# Mutating a minibinder against a bacterial polymerase beta nucleotidyltransferase domain

The target is a bacterial polymerase beta nucleotidyltransferase domain-containing protein.

Target sequence: MNKIYAEHEISGIVGPILKAYDVNRAWLFGSYARGDASEESDIDLRIEGGQIKGMFGLGRLYDELTSALKKPVDLVTTEALSHKANVHRVSRFRSNIEEEEKLIYEKQEY

Starting minibinder: SSSSVSSIEIRKLADNALDVLITADDEEEAEELGEKLVEAIAEQNPDYPITPVAHPEDGGFRFHIFIIGGPITDFEFESLLNQ

All structures and binding outcomes here come from computational prediction, and none is measured.

## Around the target's M55, F56 and R89

Round 1 tries F63Y in the binder's strand 4, where the phenylalanine rests against the target's M55. The mutant scores below the starting design, and the model cannot place it on the target with confidence. Tyrosine adds only a hydroxyl, so one possibility is that this nonpolar spot offers that group neither room nor a hydrogen-bond partner.

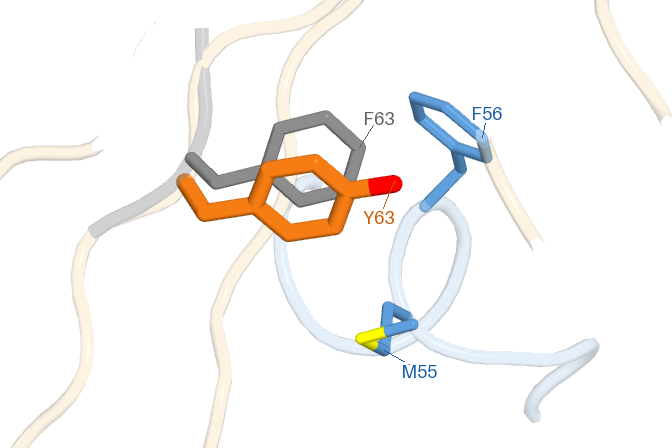
F63Y beside the target's M55 and F56, with the old side chain in gray, the new one in orange and target residues in blue. Throughout, dashed lines are the polar contacts of just the one model drawn; the discussion ignores those that don't recur across predictions.

Round 2 is E27M, in helix 1 of the binder, replacing a glutamate that lies against the target's F56. Computed binding goes down, and again no reliable binding mode emerges. Methionine might seem a natural neighbor for an aromatic ring, but without a trustworthy structure there are no contacts to explain the result.

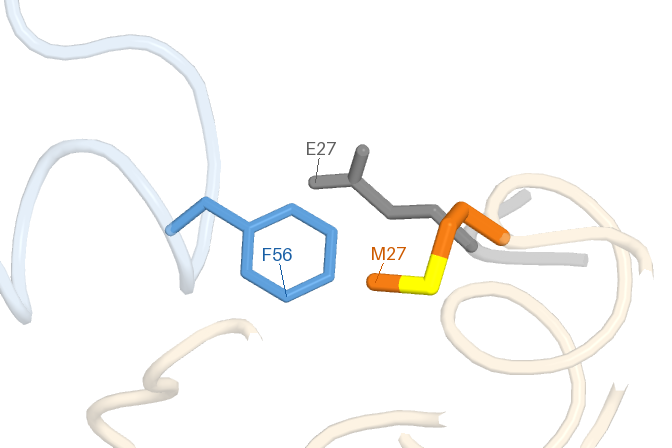
E27M with the target's F56.

Further along the same helix, round 3 makes A42V at an alanine that only grazes the target's R89. The mutation is computed to be unfavorable, and the binder's placement becomes uncertain. Valine is bulkier and less comfortable in a helix than alanine, and either property could be responsible.

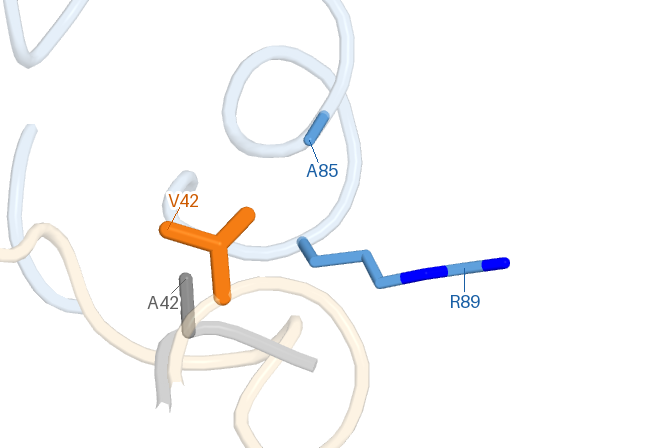
A42V near the target's A85 and R89.

Round 4 brings A54G to the binder's strand 3. This alanine forms a backbone-to-backbone hydrogen bond with the target's M55 and also touches both M55 and F56. The modelled interface improves, and A54G becomes the current lead.

Glycine keeps the hydrogen bond while giving up the side-chain contacts. Elsewhere, the binder's F63 now reaches the target's F56, and the backbone of its Y48 bonds to the target's N86. Removing the methyl group probably lets the two proteins settle together more closely, which would outweigh the little packing it supplied.

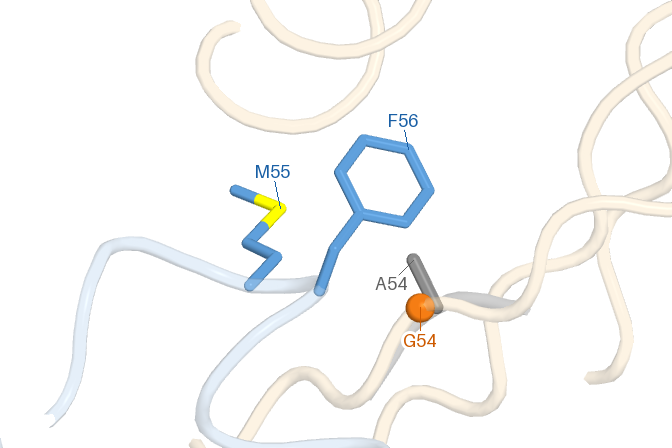
A54G next to the target's M55 and F56.

## The loop before strand 3, and the target's D74

Round 5 combines N45F/P49V on the A54G background. The binder's N45 only brushes the target's N86, whereas its P49 nestles among the target's V76, L81 and F93. The pair is predicted to bind more weakly than the current lead.

F45 finds no lasting partner, and V49 holds on to V76 and F93 but loses L81. The bond from the binder's Y48 to N86 also disappears. Proline may be both fitting this patch and setting the loop's shape, although an unpartnered phenylalanine could be a cost too. Neither mutation is tested alone.

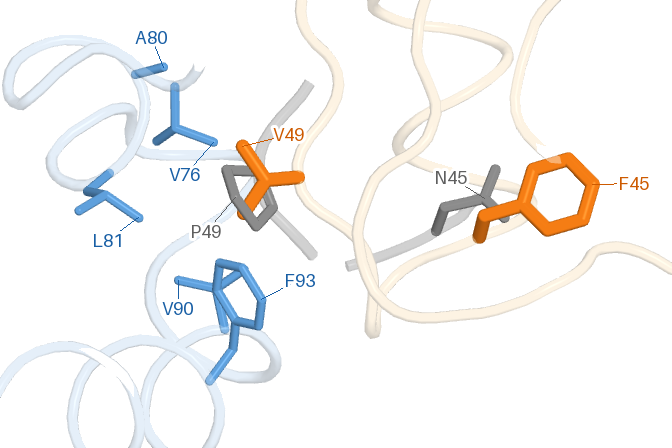
N45F/P49V with the target's V76, A80, L81, V90 and F93.

In round 6, A14R puts a long, charged side chain on the binder's strand 1, where alanine has no consistent contact with the target. The design scores below the current lead.

The arginine does form a salt bridge with the target's D74. However, the binder's P49 trades the target's V76 for V90, and the Y48 bond to N86 is lost. An exposed salt bridge often yields little once desolvation is paid for, and this one may also nudge the neighboring loop out of position.

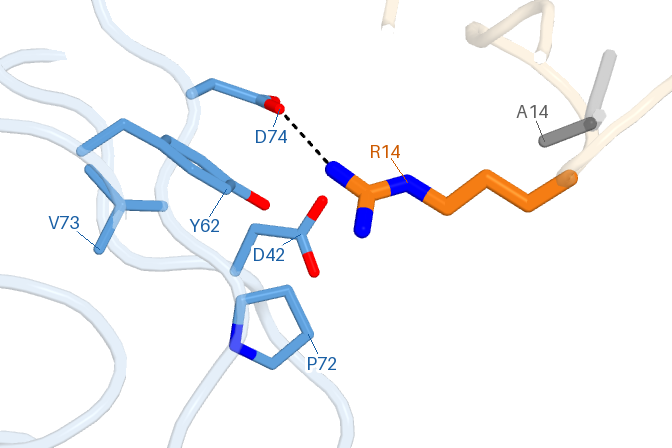
A14R among the target's D42, Y62, P72, V73 and D74.

## Along the target helix from M55 to D63

Round 7 replaces two binder histidines with H55F/H64F. H55, in strand 3, hydrogen-bonds to the target's D63, while H64, in strand 4, has no stable partner on the target. Computed binding goes up, so both mutations join A54G in the current lead.

The binder's F55 now lies across the target's G59, Y62 and D63, and its F64 meets Y62. The binder's N16 gains a hydrogen bond to D74 and its E31 gains contact with the target's M55, while the Y48–N86 bond and the contact of binder I68 with target V76 drop out. A glycine in a helix leaves a flat patch that a ring can cover, and the nearby tyrosine offers aromatic packing. Together these plausibly repay the lost bond to D63, though the credit cannot be divided between the two mutations.

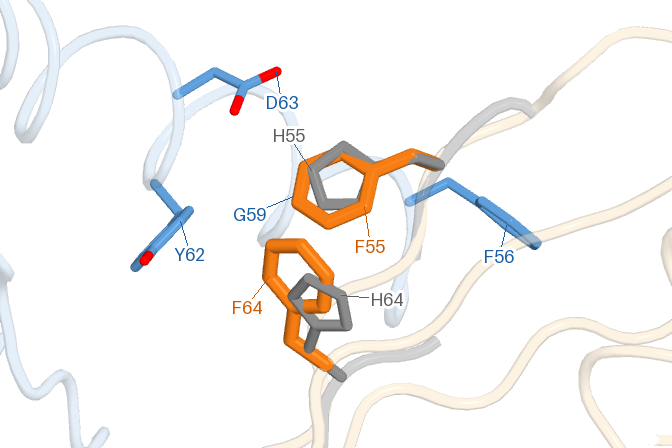
H55F/H64F with the target's F56, G59, Y62 and D63.

Round 8 tests E31A in the binder's helix 1. The glutamate hydrogen-bonds to the backbone of the target's M55 and leans on both M55 and F56. The modelled interface deteriorates. Alanine hardly reaches either residue and has no side-chain group to make the bond. Glutamate therefore seems to do two jobs here, with its carboxylate satisfying a backbone NH near the start of the target helix and its methylenes supplying packing.

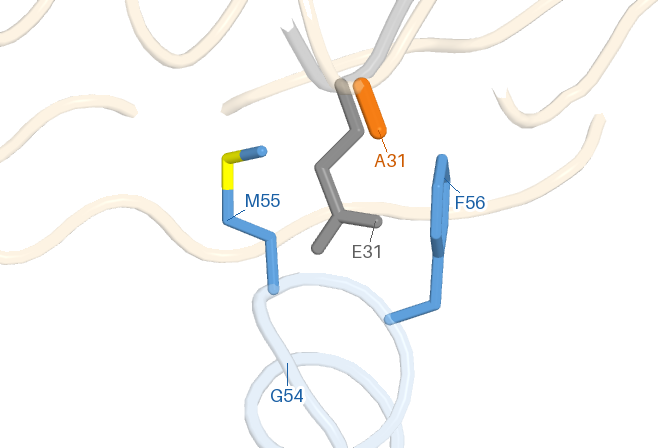
E31A beside the target's G54, M55 and F56.

Round 9 returns to binder position 54 with G54V, where the glycine's contribution is its backbone bond to the target's M55. This mutant is predicted to bind much more weakly, and the model no longer settles on a dependable complex. Valine normally suits a strand, but the order at this position is glycine, then alanine, then valine. That trend with size suggests the backbones approach so closely that any side chain gets in the way.

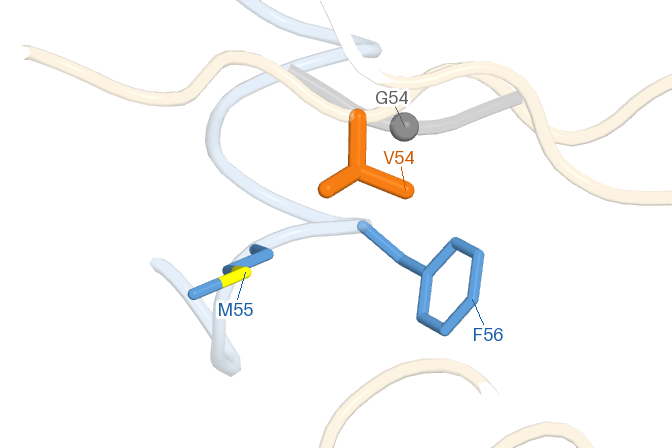
G54V with the target's M55 and F56.

## The loops facing the target's F93 and R89

Round 10 makes I68W in the binder loop after strand 4, where isoleucine contacts the target's F29, D74 and F93. The mutation is computed to be unfavorable. Tryptophan keeps those partners and adds the target's L75 and V76, but the binder's P49 loses its own contact with V76. The larger ring likely competes for surface that the proline already covers well, so touching more residues need not mean a better fit.

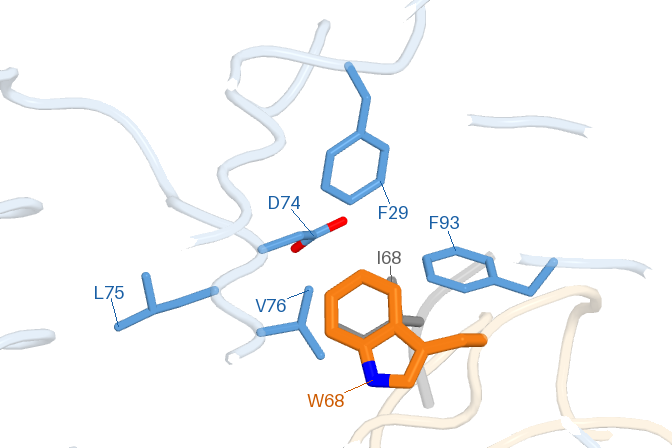
I68W against the target's F29, D74, L75, V76 and F93.

Round 11 lengthens an acidic side chain in the binder with D47E. The aspartate sits in the loop before strand 3 and makes a salt bridge with the target's R92. The mutant scores above the current lead and takes its place, carrying A54G/H55F/H64F along.

E47 no longer makes that salt bridge and has only glancing contact with the target's R89, V90 and F93. These contacts do not account for the gain. Glutamate might suit the loop's conformation better, but the safer conclusion is that the predictions do not need the bridge to R92.

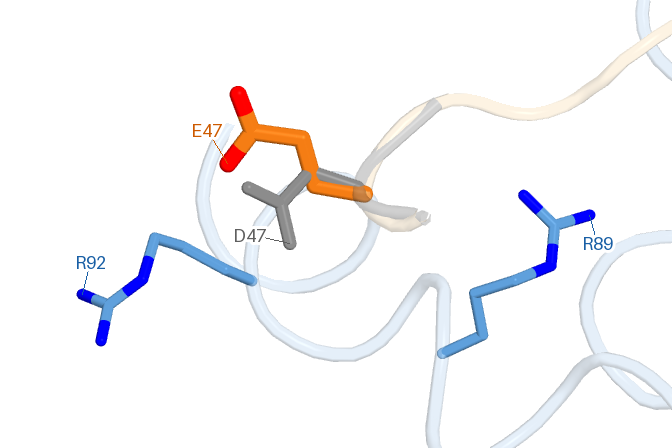
D47E near the target's R89 and R92.

Next door, round 12 tries Y48W. In the current lead, this binder tyrosine hydrogen-bonds through its backbone to the target's R89. Computed binding goes down sharply.

W48 merely skims the target's N86, R89 and V90. Its backbone bond to R89 is gone, as is the one from the binder's N45, and a regained contact between binder I68 and target V76 does not compensate. Side chains help position the backbone, and the bulkier indole probably distorts the stretch of loop that holds the arginine.

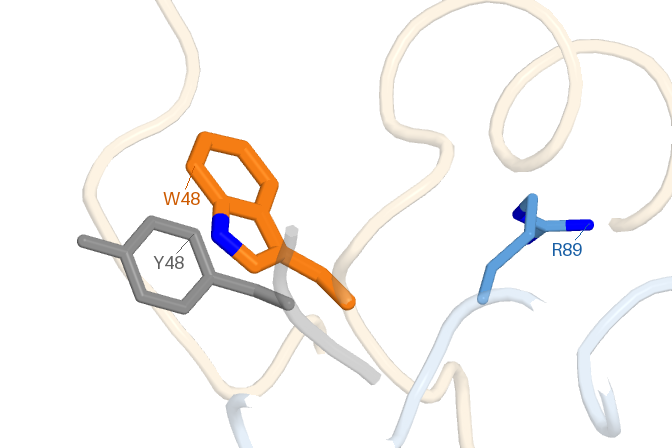
Y48W with the target's R89.

## Strands 3 and 4 and their surroundings

Round 13 is I67V, at a strand 4 residue of the binder that has no sustained contact with the target. Computed binding is essentially unchanged, and the current lead keeps its isoleucine. Valine does not engage the target either. Both residues are beta-branched and at home in a strand, which likely explains the tolerance.

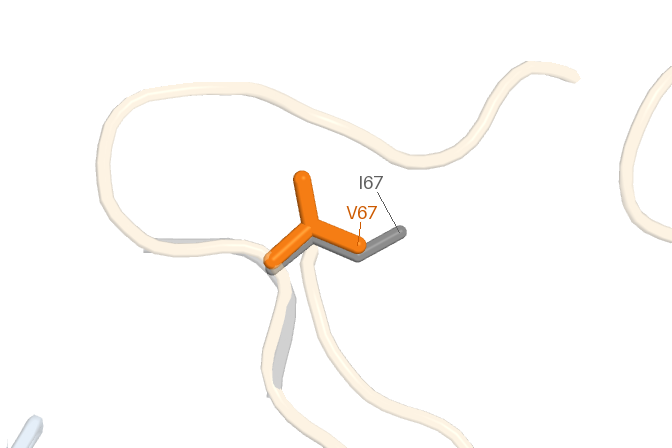
I67V, with no target residue close enough to be drawn.

Round 14 makes F55L at the binder ring that spans the target's G59, Y62 and D63. The design scores far below the current lead, with no convincing docked arrangement. Leucine is hydrophobic too, so nonpolar character alone appears insufficient. Histidine and phenylalanine both give well-defined complexes, which suggests that this surface prefers a flat ring. The result shows that F55 matters in the current lead, but it does not tell us what F64 contributes.

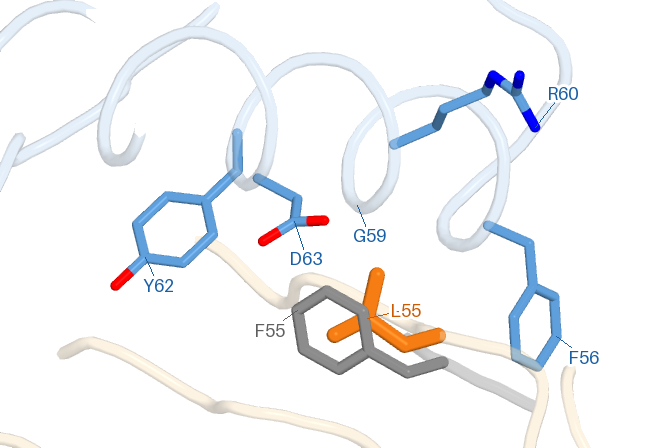
F55L with the target's F56, G59, R60, Y62 and D63.

Round 15 pairs E31F/F66Q. The binder's E31 bonds to the backbone of the target's M55 and contacts M55 and F56, while its F66, in strand 4, rests on the target's Y62. The modelled interface deteriorates severely.

The binder shifts on the target. F31 has no persistent contact, while Q66 hydrogen-bonds to the backbone of the target's V73 and L75 and touches D74. The binder's R11 forms a salt bridge with the target's D63, and its L13 and A14 meet Y62. Meanwhile, binder E27, E35 and P49 lose their contacts with target F56, M55 and V76, respectively. The new interactions seem to belong to a poorer arrangement. Losing E31 is a plausible cause given round 8, but F66Q may contribute as well.

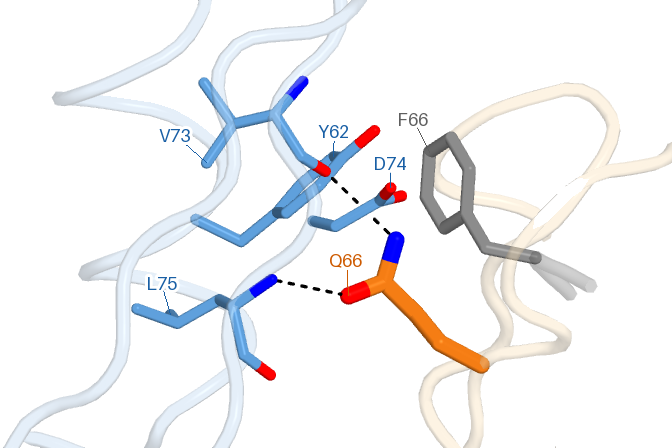
The F66Q mutation with the target's Y62, V73, D74 and L75.

Round 16 tries P52M in the binder's strand 3, where proline sits against the target's M55. The mutant is predicted to bind far more weakly.

Methionine still touches that residue, and the binder's T51 picks up the target's V76. However, the binder loses the E31 bond to the M55 backbone, the P46 backbone bond to R89 and the P49 contact with V76. Losses so widely spread suggest that the rigid proline shapes the segment linking the two ends of the interface.

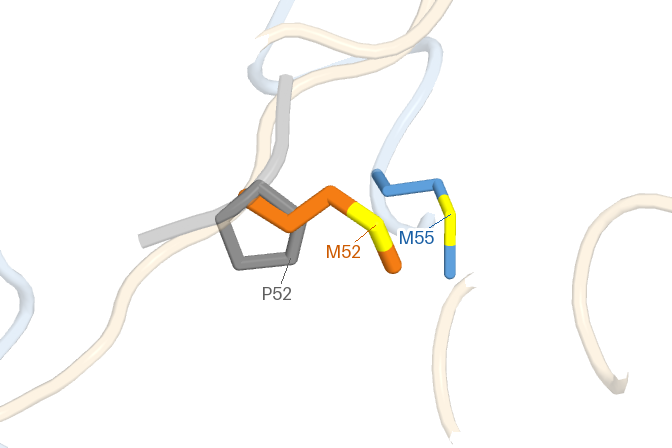
P52M beside the target's M55.

## What this target wants from a binder

The best design overall is the lead from round 11, carrying D47E/A54G/H55F/H64F. It scores far above the starting design, and its interface is predicted with confidence.

Final sequence: SSSSVSSIEIRKLADNALDVLITADDEEEAEELGEKLVEAIAEQNPEYPITPVGFPEDGGFRFFIFIIGGPITDFEFESLLNQ

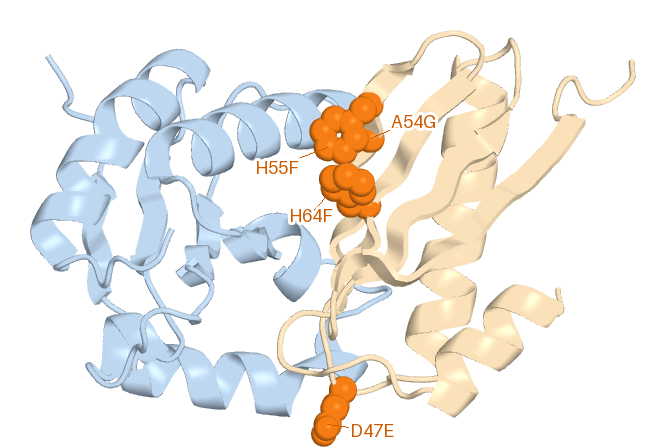
The whole final complex, with the target in pale blue, the binder in pale orange and the side chains that differ from the start as orange spheres.

Around the target's M55 and F56, the predictions favor a close backbone approach. That means glycine at binder position 54, a glutamate at 31 to bond with the M55 backbone, and retention of E27, P52 and F63. The binder's E35, P56 and F61 also contact this patch but are untested.

Over the target's G59, Y62 and D63, they favor aromatic rings. The binder's F55 has the clearest support, while F64 and F66 are only ever changed alongside another residue. Its V53 adds nonpolar contact with the target's L58, G59 and Y62.

On the surface formed by the target's F29, V76, L81, V90 and F93, the preferred design uses compact nonpolar residues, the binder's P49 and I68. Nearby, binder T51 bonds to the target's L75 backbone and binder N16 to its D74. The target's R89 is held by the backbones of binder N45, P46 and Y48, with tyrosine favored over tryptophan at 48 and glutamate over aspartate at 47.

The predictions argue against extra bulk at binder positions 42, 48, 54 and 68, a hydroxyl at 63, leucine at 55, and giving up E31 or P52. They also give little reason to chase salt bridges to the target's D74 or R92. A new contact is best judged by what it does to the packing and backbone hydrogen bonds already in place.